# Sequence variants of a minibinder against a bacterial DUF2199 domain-containing protein

The target was a bacterial DUF2199 domain-containing protein.

Target sequence: MSTYLCSTCNEQHDELPMCLGSGAPALWYSIPEDERESRAELTSDQCVIDGEHFFILGRILIPVHDGMGPFIWLAWVSLSEANFLRSCELWESKGRESEPPYFGWLQSDLPYTPSTLSLKTQVQTGPVGERPSILLEYTDHPLAIEQHHGISMARVQQIAEAALHR

Starting binder sequence: MSEEVEAEVLDLGEGRFAVFLPDEVYPVYANPAYRRYLRDRHSNVRARRLPRGRLRLRIDDYVLAVKRGKVILLRERR

Co-folded model of the target and the binder:
Amino acid sequence: MSTYLCSTCNEQHDELPMCLGSGAPALWYSIPEDERESRAELTSDQCVIDGEHFFILGRILIPVHDGMGPFIWLAWVSLSEANFLRSCELWESKGRESEPPYFGWLQSDLPYTPSTLSLKTQVQTGPVGERPSILLEYTDHPLAIEQHHGISMARVQQIAEAALHR
Amino acid sequence: MSEEVEAEVLDLGEGRFAVFLPDEVYPVYANPAYRRYLRDRHSNVRARRLPRGRLRLRIDDYVLAVKRGKVILLRERR
């Protein structure tokens, strides 16, 4: 385990996080706390709100040019009811990764400008036991640029420092 | 506010189940991934009606969310 020198506070911190994310989709956080239990079903990987809004947690894999592996945003994507139910049907089915991608809208507000909410995605089912991969539509949004072109470890450090000091 | 009530589940075959509530029978379809959680005989099945035609079933350590007669999510009890 190695530390890194923080360029914001000039102190050593724990190892760089290669994976960051949120515990629920943005819509869930908009629900008043005293209504969440009755209106939402939330697990570590799935969310349903009001029986009408369906979400799955996935991985936005971002290549890191000078690193040992990718940086990962764990992010929520809204899916159609049909695609959500299909993903549930296949949850433990070997070979499910041959499923065609699902269209979905990004529902995690990641630290980018402009907001990442409602960015268009394709959600690719992974093998059993793995979270799906999220591929953003190829646009000029900074998150999409980072995913499609990759980032440096210096950028990973910048992300980590912003998360630590916010 | 909807109260949790006692319920009983009867397996009708091919993913179809009947959920007996005190005042009605609520039909439920479960895809193969969810069926075992409804097929086993359980002495402690509770149900709560939720807005927009939803039903929440609590069976042992699990919760099944049902919408318009179809299981849409399985999770562990909190």

All structures and outcomes were computed rather than measured, with each edit judged by comparing predicted interfaces.

(1) Leu50Phe was made in the starting binder, which served as the baseline until a design scored above it. Leu50, on strand 4, only grazed target Ser38 and Glu41. Predicted affinity was lower, and leucine was kept. The variant could not be placed on the target with confidence, so its contacts were unknown. The larger, rigid ring may have been hard to accommodate at this edge of the interface.

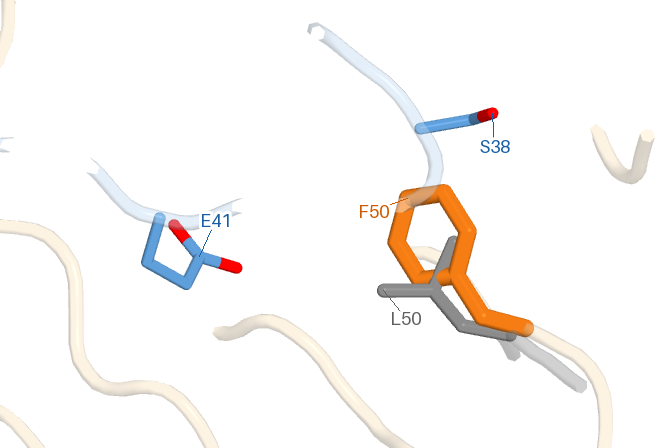
Leu50Phe beside target Ser38 and Glu41, with the old side chain in gray, the new one in orange and target residues in blue. These views use one predicted model apiece and draw its polar contacts as dashes; the text counts only contacts that most of the models share.

(2) Asn31Pro altered a binder loop residue that rested against Glu89 in a target helix. The design scored far above the starting binder and became the baseline. Pro31 lay against both Cys88 and Glu89 of the target. Nearby, binder Tyr29 gained packing and a hydrogen bond with target Glu89, and binder Ala33 met target Trp91. Binder Arg48 lost its salt bridge to target Glu37, and binder Lys67 its packing against target Gly51. Proline restricts the backbone, and here it probably set the approach to binder helix 1 in a shape that suited the target helix.

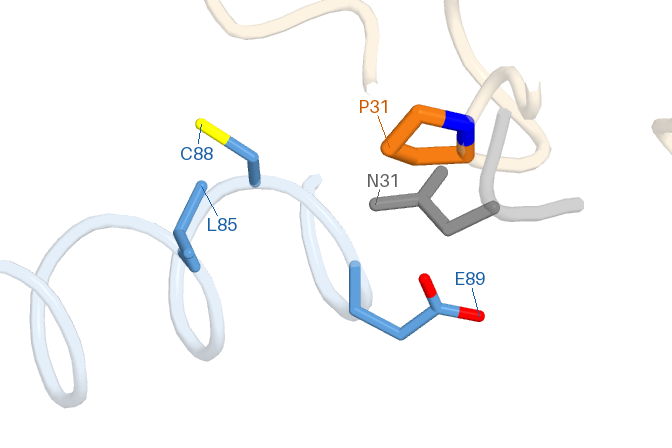
Asn31Pro with target Leu85, Cys88 and Glu89.

(3) Leu73Met changed a residue on binder strand 7 that sat against target Glu41, Thr43, Gln46 and Cys47. The edit was predicted to be tolerated, with essentially no change, and was not carried forward. Methionine retained those contacts and also reached target Leu42 and Val48. A flexible nonpolar chain apparently fitted this surface about as well as leucine, and the wider reach brought no evident benefit.

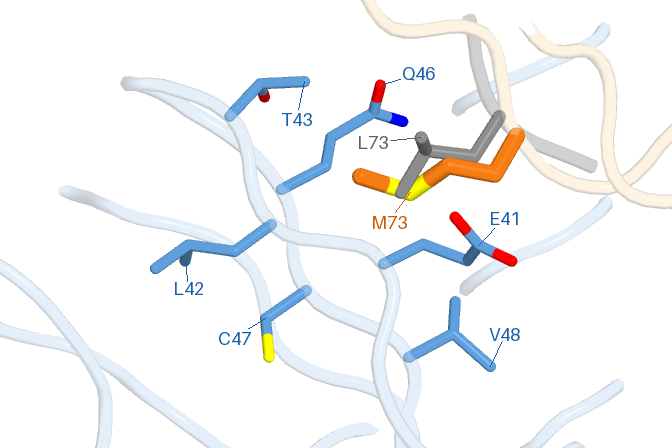
Leu73Met with target Glu41, Leu42, Thr43, Gln46, Cys47 and Val48.

(4) Lys67Arg replaced a lysine on binder strand 6 that formed a hydrogen bond to the backbone of target Gly51 and a salt bridge to target Glu81. Predicted affinity was higher, and the edit joined Asn31Pro in the baseline. Arginine preserved these interactions and added packing against target Gly51 and Phe54. Elsewhere, binder Arg52 gained a salt bridge to target Glu52, and binder Arg54 and Arg56 gained hydrogen bonds to the target backbone at Ser38 and Ala40, respectively. Binder Arg54, Ile72 and Leu73 each lost some packing. The flat guanidinium group probably helped by offering more contact surface while keeping the positive charge.

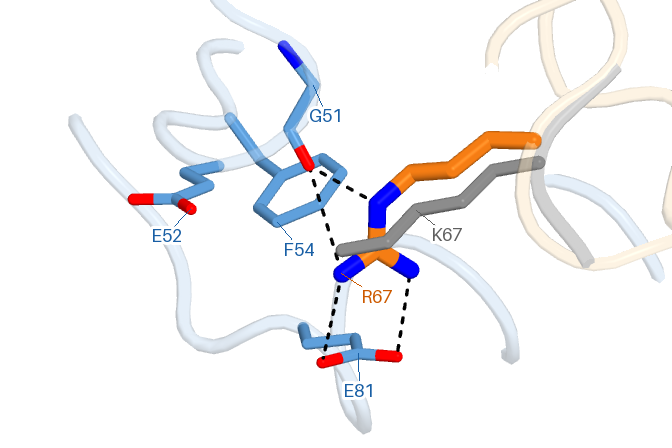
Lys67Arg with target Gly51, Glu52, Phe54 and Glu81.

(5) Arg36Asn was made in binder helix 1, where the arginine formed a salt bridge with Glu92 in a target loop. The edit was predicted to be severely damaging and was dropped. Asn36 made no persistent contact with the target. Being short and neutral, it probably lacked both the reach and the charge to pair with the glutamate.

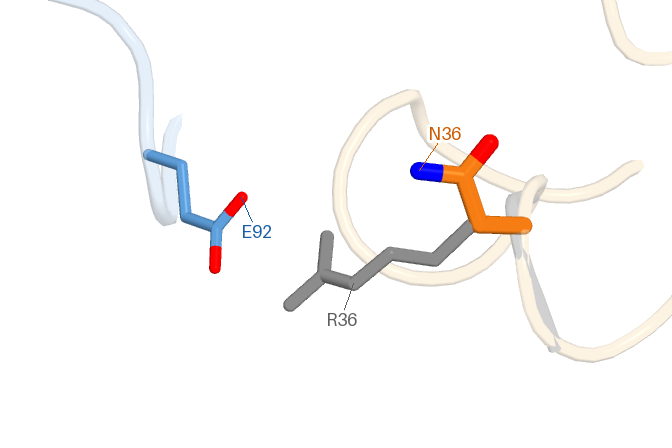
Arg36Asn with target Glu92.

(6) Leu73Tyr returned to the binder's strand 7 leucine, which now lay against target Glu41, Thr43 and Gln46. This design scored far below the baseline, so leucine stayed. No reliable binding arrangement emerged. Since methionine had been tolerated, the likely difficulty was the broad, inflexible ring or its polar hydroxyl group.

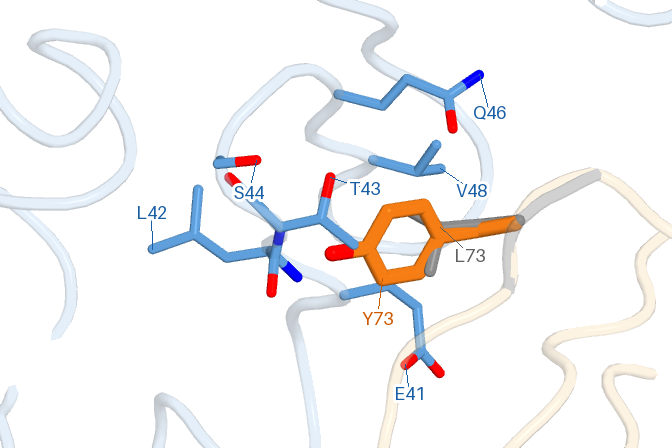
Leu73Tyr superimposed on the baseline pose, with target Glu41, Leu42, Thr43, Ser44, Gln46 and Val48.

(7) Arg36His put an imidazole ring in place of the binder arginine that paired with target Glu92. Predicted affinity was much lower, and the baseline was unchanged. The position of the variant on the target was uncertain. Histidine is shorter than arginine and mostly uncharged at neutral pH, so this result, like that for asparagine, suggested a need for a long, positive side chain.

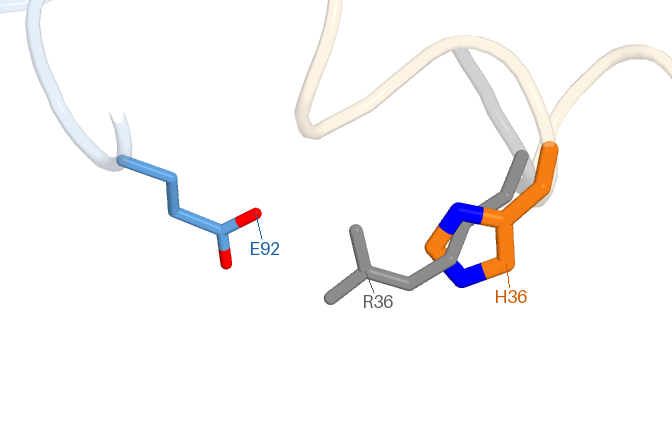
Arg36His superimposed on the baseline pose, with target Glu92.

(8) Arg58Tyr changed a residue on binder strand 5 that had no consistent contact with the target. The edit was predicted to be advantageous, and the baseline became Asn31Pro+Arg58Tyr+Lys67Arg. Tyrosine did not engage the target consistently either, but binder Arg54, on the same strand, gained a salt bridge to target Glu41. Direct contacts at position 58 did not explain the improvement. An indirect effect was plausible, since tyrosine suits β-strands and the edit reduced the crowding of positive charges along this one.

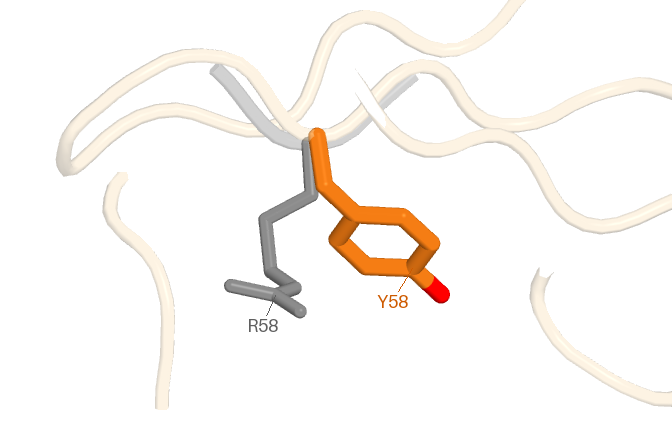
Arg58Tyr, with no target residue near enough to be drawn.

(9) Leu73Lys placed a positive charge where the binder leucine met target Glu41, Thr43 and Gln46. The edit was expected to hurt binding greatly and was not adopted. The complex could not be modelled with confidence. Although target Glu41 was close by, the cost of stripping water from an amino group in this packed site probably outweighed any attraction.

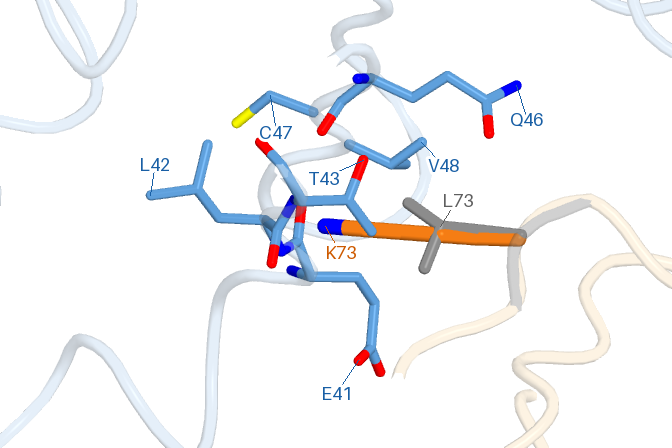
Leu73Lys superimposed on the baseline pose, with target Glu41, Leu42, Thr43, Gln46, Cys47 and Val48.

(10) Met1Tyr altered the binder's N-terminal residue, which leaned on target Ser38. The design scored below the baseline, and methionine was retained. Tyr1 found no lasting contact, and binder Arg75 and Arg78 lost their salt bridges to target Glu37. The ring may have disturbed the way the two ends of the binder sat beside this target helix.

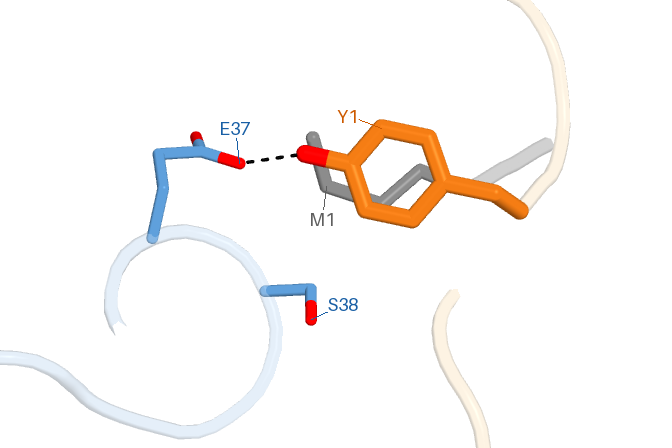
Met1Tyr with target Glu37 and Ser38.

(11) Arg54Glu reversed a charge on binder strand 5. The arginine engaged the target through a hydrogen bond to the Ser38 backbone, a salt bridge to Glu41 and packing against Gly51. Predicted affinity was far lower, and the edit was discarded. No dependable pose was obtained. A carboxylate cannot donate that hydrogen bond, and it was probably repelled by target Glu41 and Asp50.

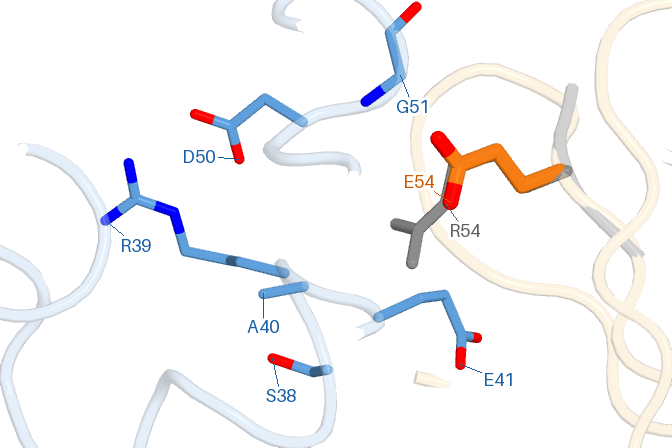
Arg54Glu with target Ser38, Arg39, Ala40, Glu41, Asp50 and Gly51.

(12) Arg52Lys exchanged one basic residue for another in a binder loop, where the arginine lay against target Asp50. The design scored about level with the baseline, which kept its arginine. Lysine only brushed target Asp50 and Glu52. Close packing here therefore seemed to matter little, although the value of the positive charge itself went untested.

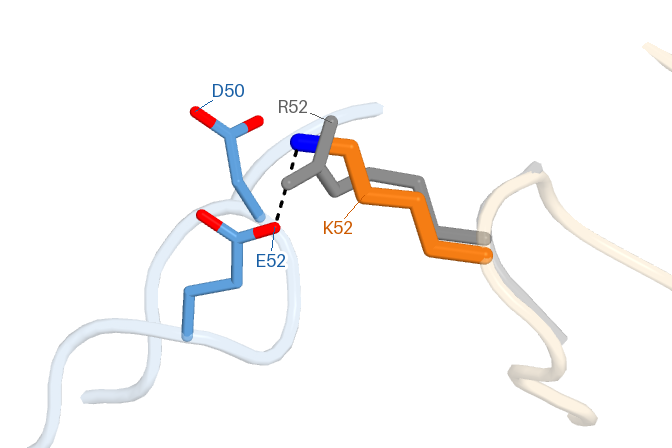
Arg52Lys with target Asp50 and Glu52.

(13) Arg54Leu substituted a nonpolar side chain for the binder arginine that contacted target Ser38, Glu41 and Gly51. The edit was predicted to be damaging and was set aside. Leucine still touched target Gly51 but made neither the hydrogen bond nor the salt bridge, and binder Pro32 lost contact with target Glu89. The penalty was smaller than with glutamate, consistent with leucine forfeiting the polar interactions without adding repulsion.

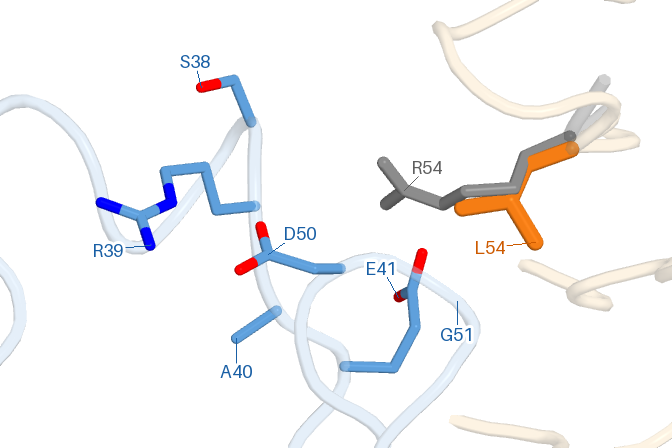
Arg54Leu with target Ser38, Arg39, Ala40, Glu41, Asp50 and Gly51.

(14) Tyr29Gln was made on binder strand 3, where the tyrosine both lay against target Glu89 and hydrogen-bonded to it. The edit was expected to hurt, and tyrosine remained in the baseline. Gln29 had no stable contact with the target, and the salt bridge from binder Arg54 to target Glu41 also disappeared. Glutamine can donate hydrogen bonds, but it probably lacked the reach and rigid surface that let the ring meet Glu89.

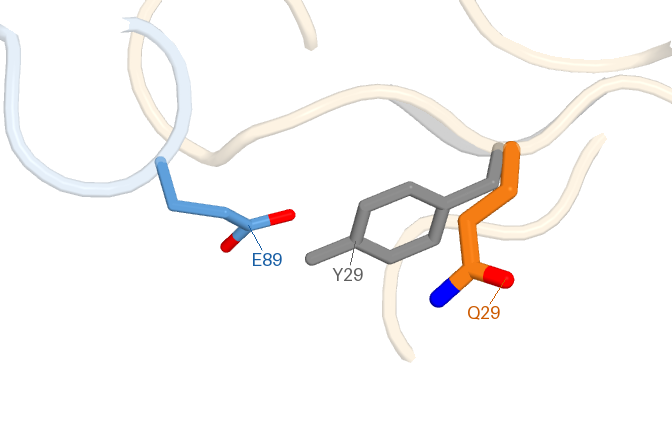
Tyr29Gln with target Glu89.

(15) Leu73Arg introduced a guanidinium group at the binder position facing target Glu41, Thr43 and Gln46. The design scored far below the baseline and was not taken forward. Its placement on the target was unresolved. Together with the lysine and tyrosine results, this suggested that the site favored a nonpolar chain of moderate size despite its acidic surroundings.

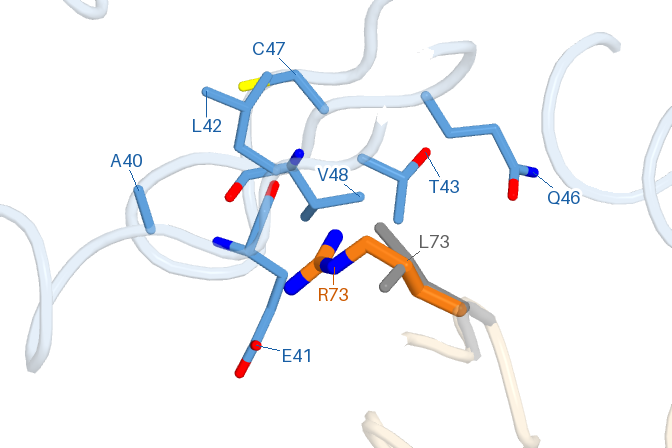
Leu73Arg superimposed on the baseline pose, with target Ala40, Glu41, Leu42, Thr43, Gln46, Cys47 and Val48.

(16) Arg75Phe replaced an arginine on binder strand 7 that formed salt bridges with target Glu37 and Glu41. The edit was predicted to be highly damaging, and arginine was kept. Phenylalanine settled against target Glu41 and Thr43 but could not pair with their surrounding charges. Other contacts shifted: binder Arg48 gained a salt bridge to target Glu37, binder Arg54 met target Asp50, and binder Arg56 hydrogen-bonded to the target Ser38 backbone. Across the interface, binder Tyr29 lost its hold on target Glu89, and binder Pro31 parted from target Cys88. Arg75 thus appeared both to balance the acidic patch and to help orient the binder.

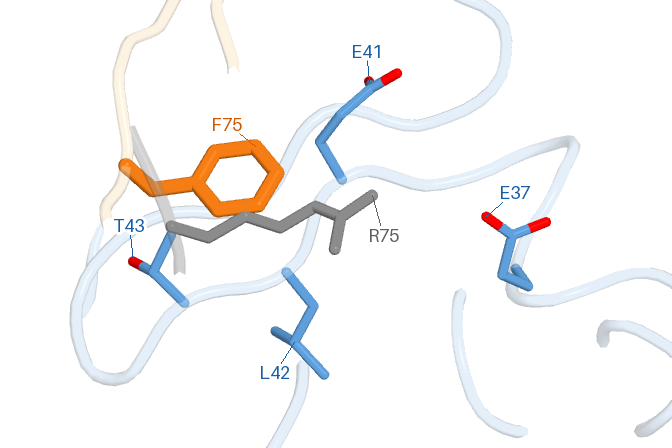
Arg75Phe with target Glu37, Glu41, Leu42 and Thr43.

The best design overall was design 8, Asn31Pro+Arg58Tyr+Lys67Arg. It scored far above the starting binder, and its interface was predicted with confidence.

Final binder sequence: MSEEVEAEVLDLGEGRFAVFLPDEVYPVYAPPAYRRYLRDRHSNVRARRLPRGRLRLYIDDYVLAVRRGKVILLRERR

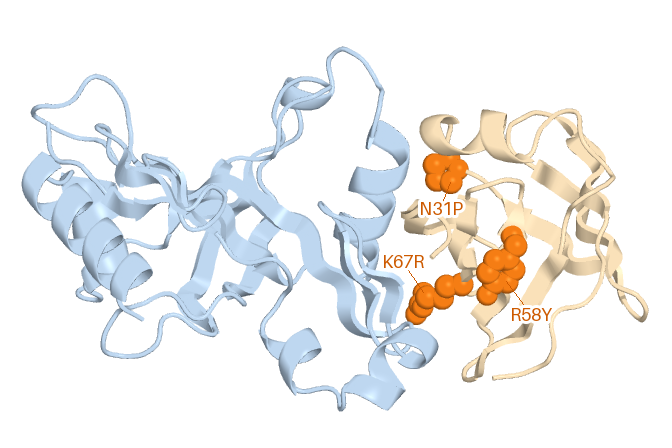
The final complex, with the target in pale blue, the binder in pale orange and the side chains changed by Asn31Pro+Arg58Tyr+Lys67Arg as orange spheres.

The predictions favored a binder that met this acidic surface with long, positive side chains at particular positions. Binder Arg36 paired with target Glu92, binder Arg54 with target Glu41, and binder Arg75 with target Glu37 and Glu41, and every replacement tried at these positions lowered predicted affinity. At binder position 67, arginine was preferred to lysine, probably because it added packing against target Gly51 and Phe54, whereas either residue served at position 52. Binder Arg56, Arg68 and Arg78 also formed salt bridges in the final model but were not varied.

Shape mattered alongside charge. The largest gain came from proline at binder position 31, against target Cys88 and Glu89. Elsewhere in the binder, the predictions preferred tyrosine to glutamine at position 29, methionine to tyrosine at position 1, and tyrosine to arginine at position 58, which made no steady contact with the target. Binder position 73 called for a medium-sized nonpolar residue, leucine or methionine. On these predictions, the main things to avoid in the binder were positive charge or a tyrosine ring at 73, phenylalanine at 50, and the loss of positive charge at 36, 54 or 75, with an acidic residue at 54 especially costly.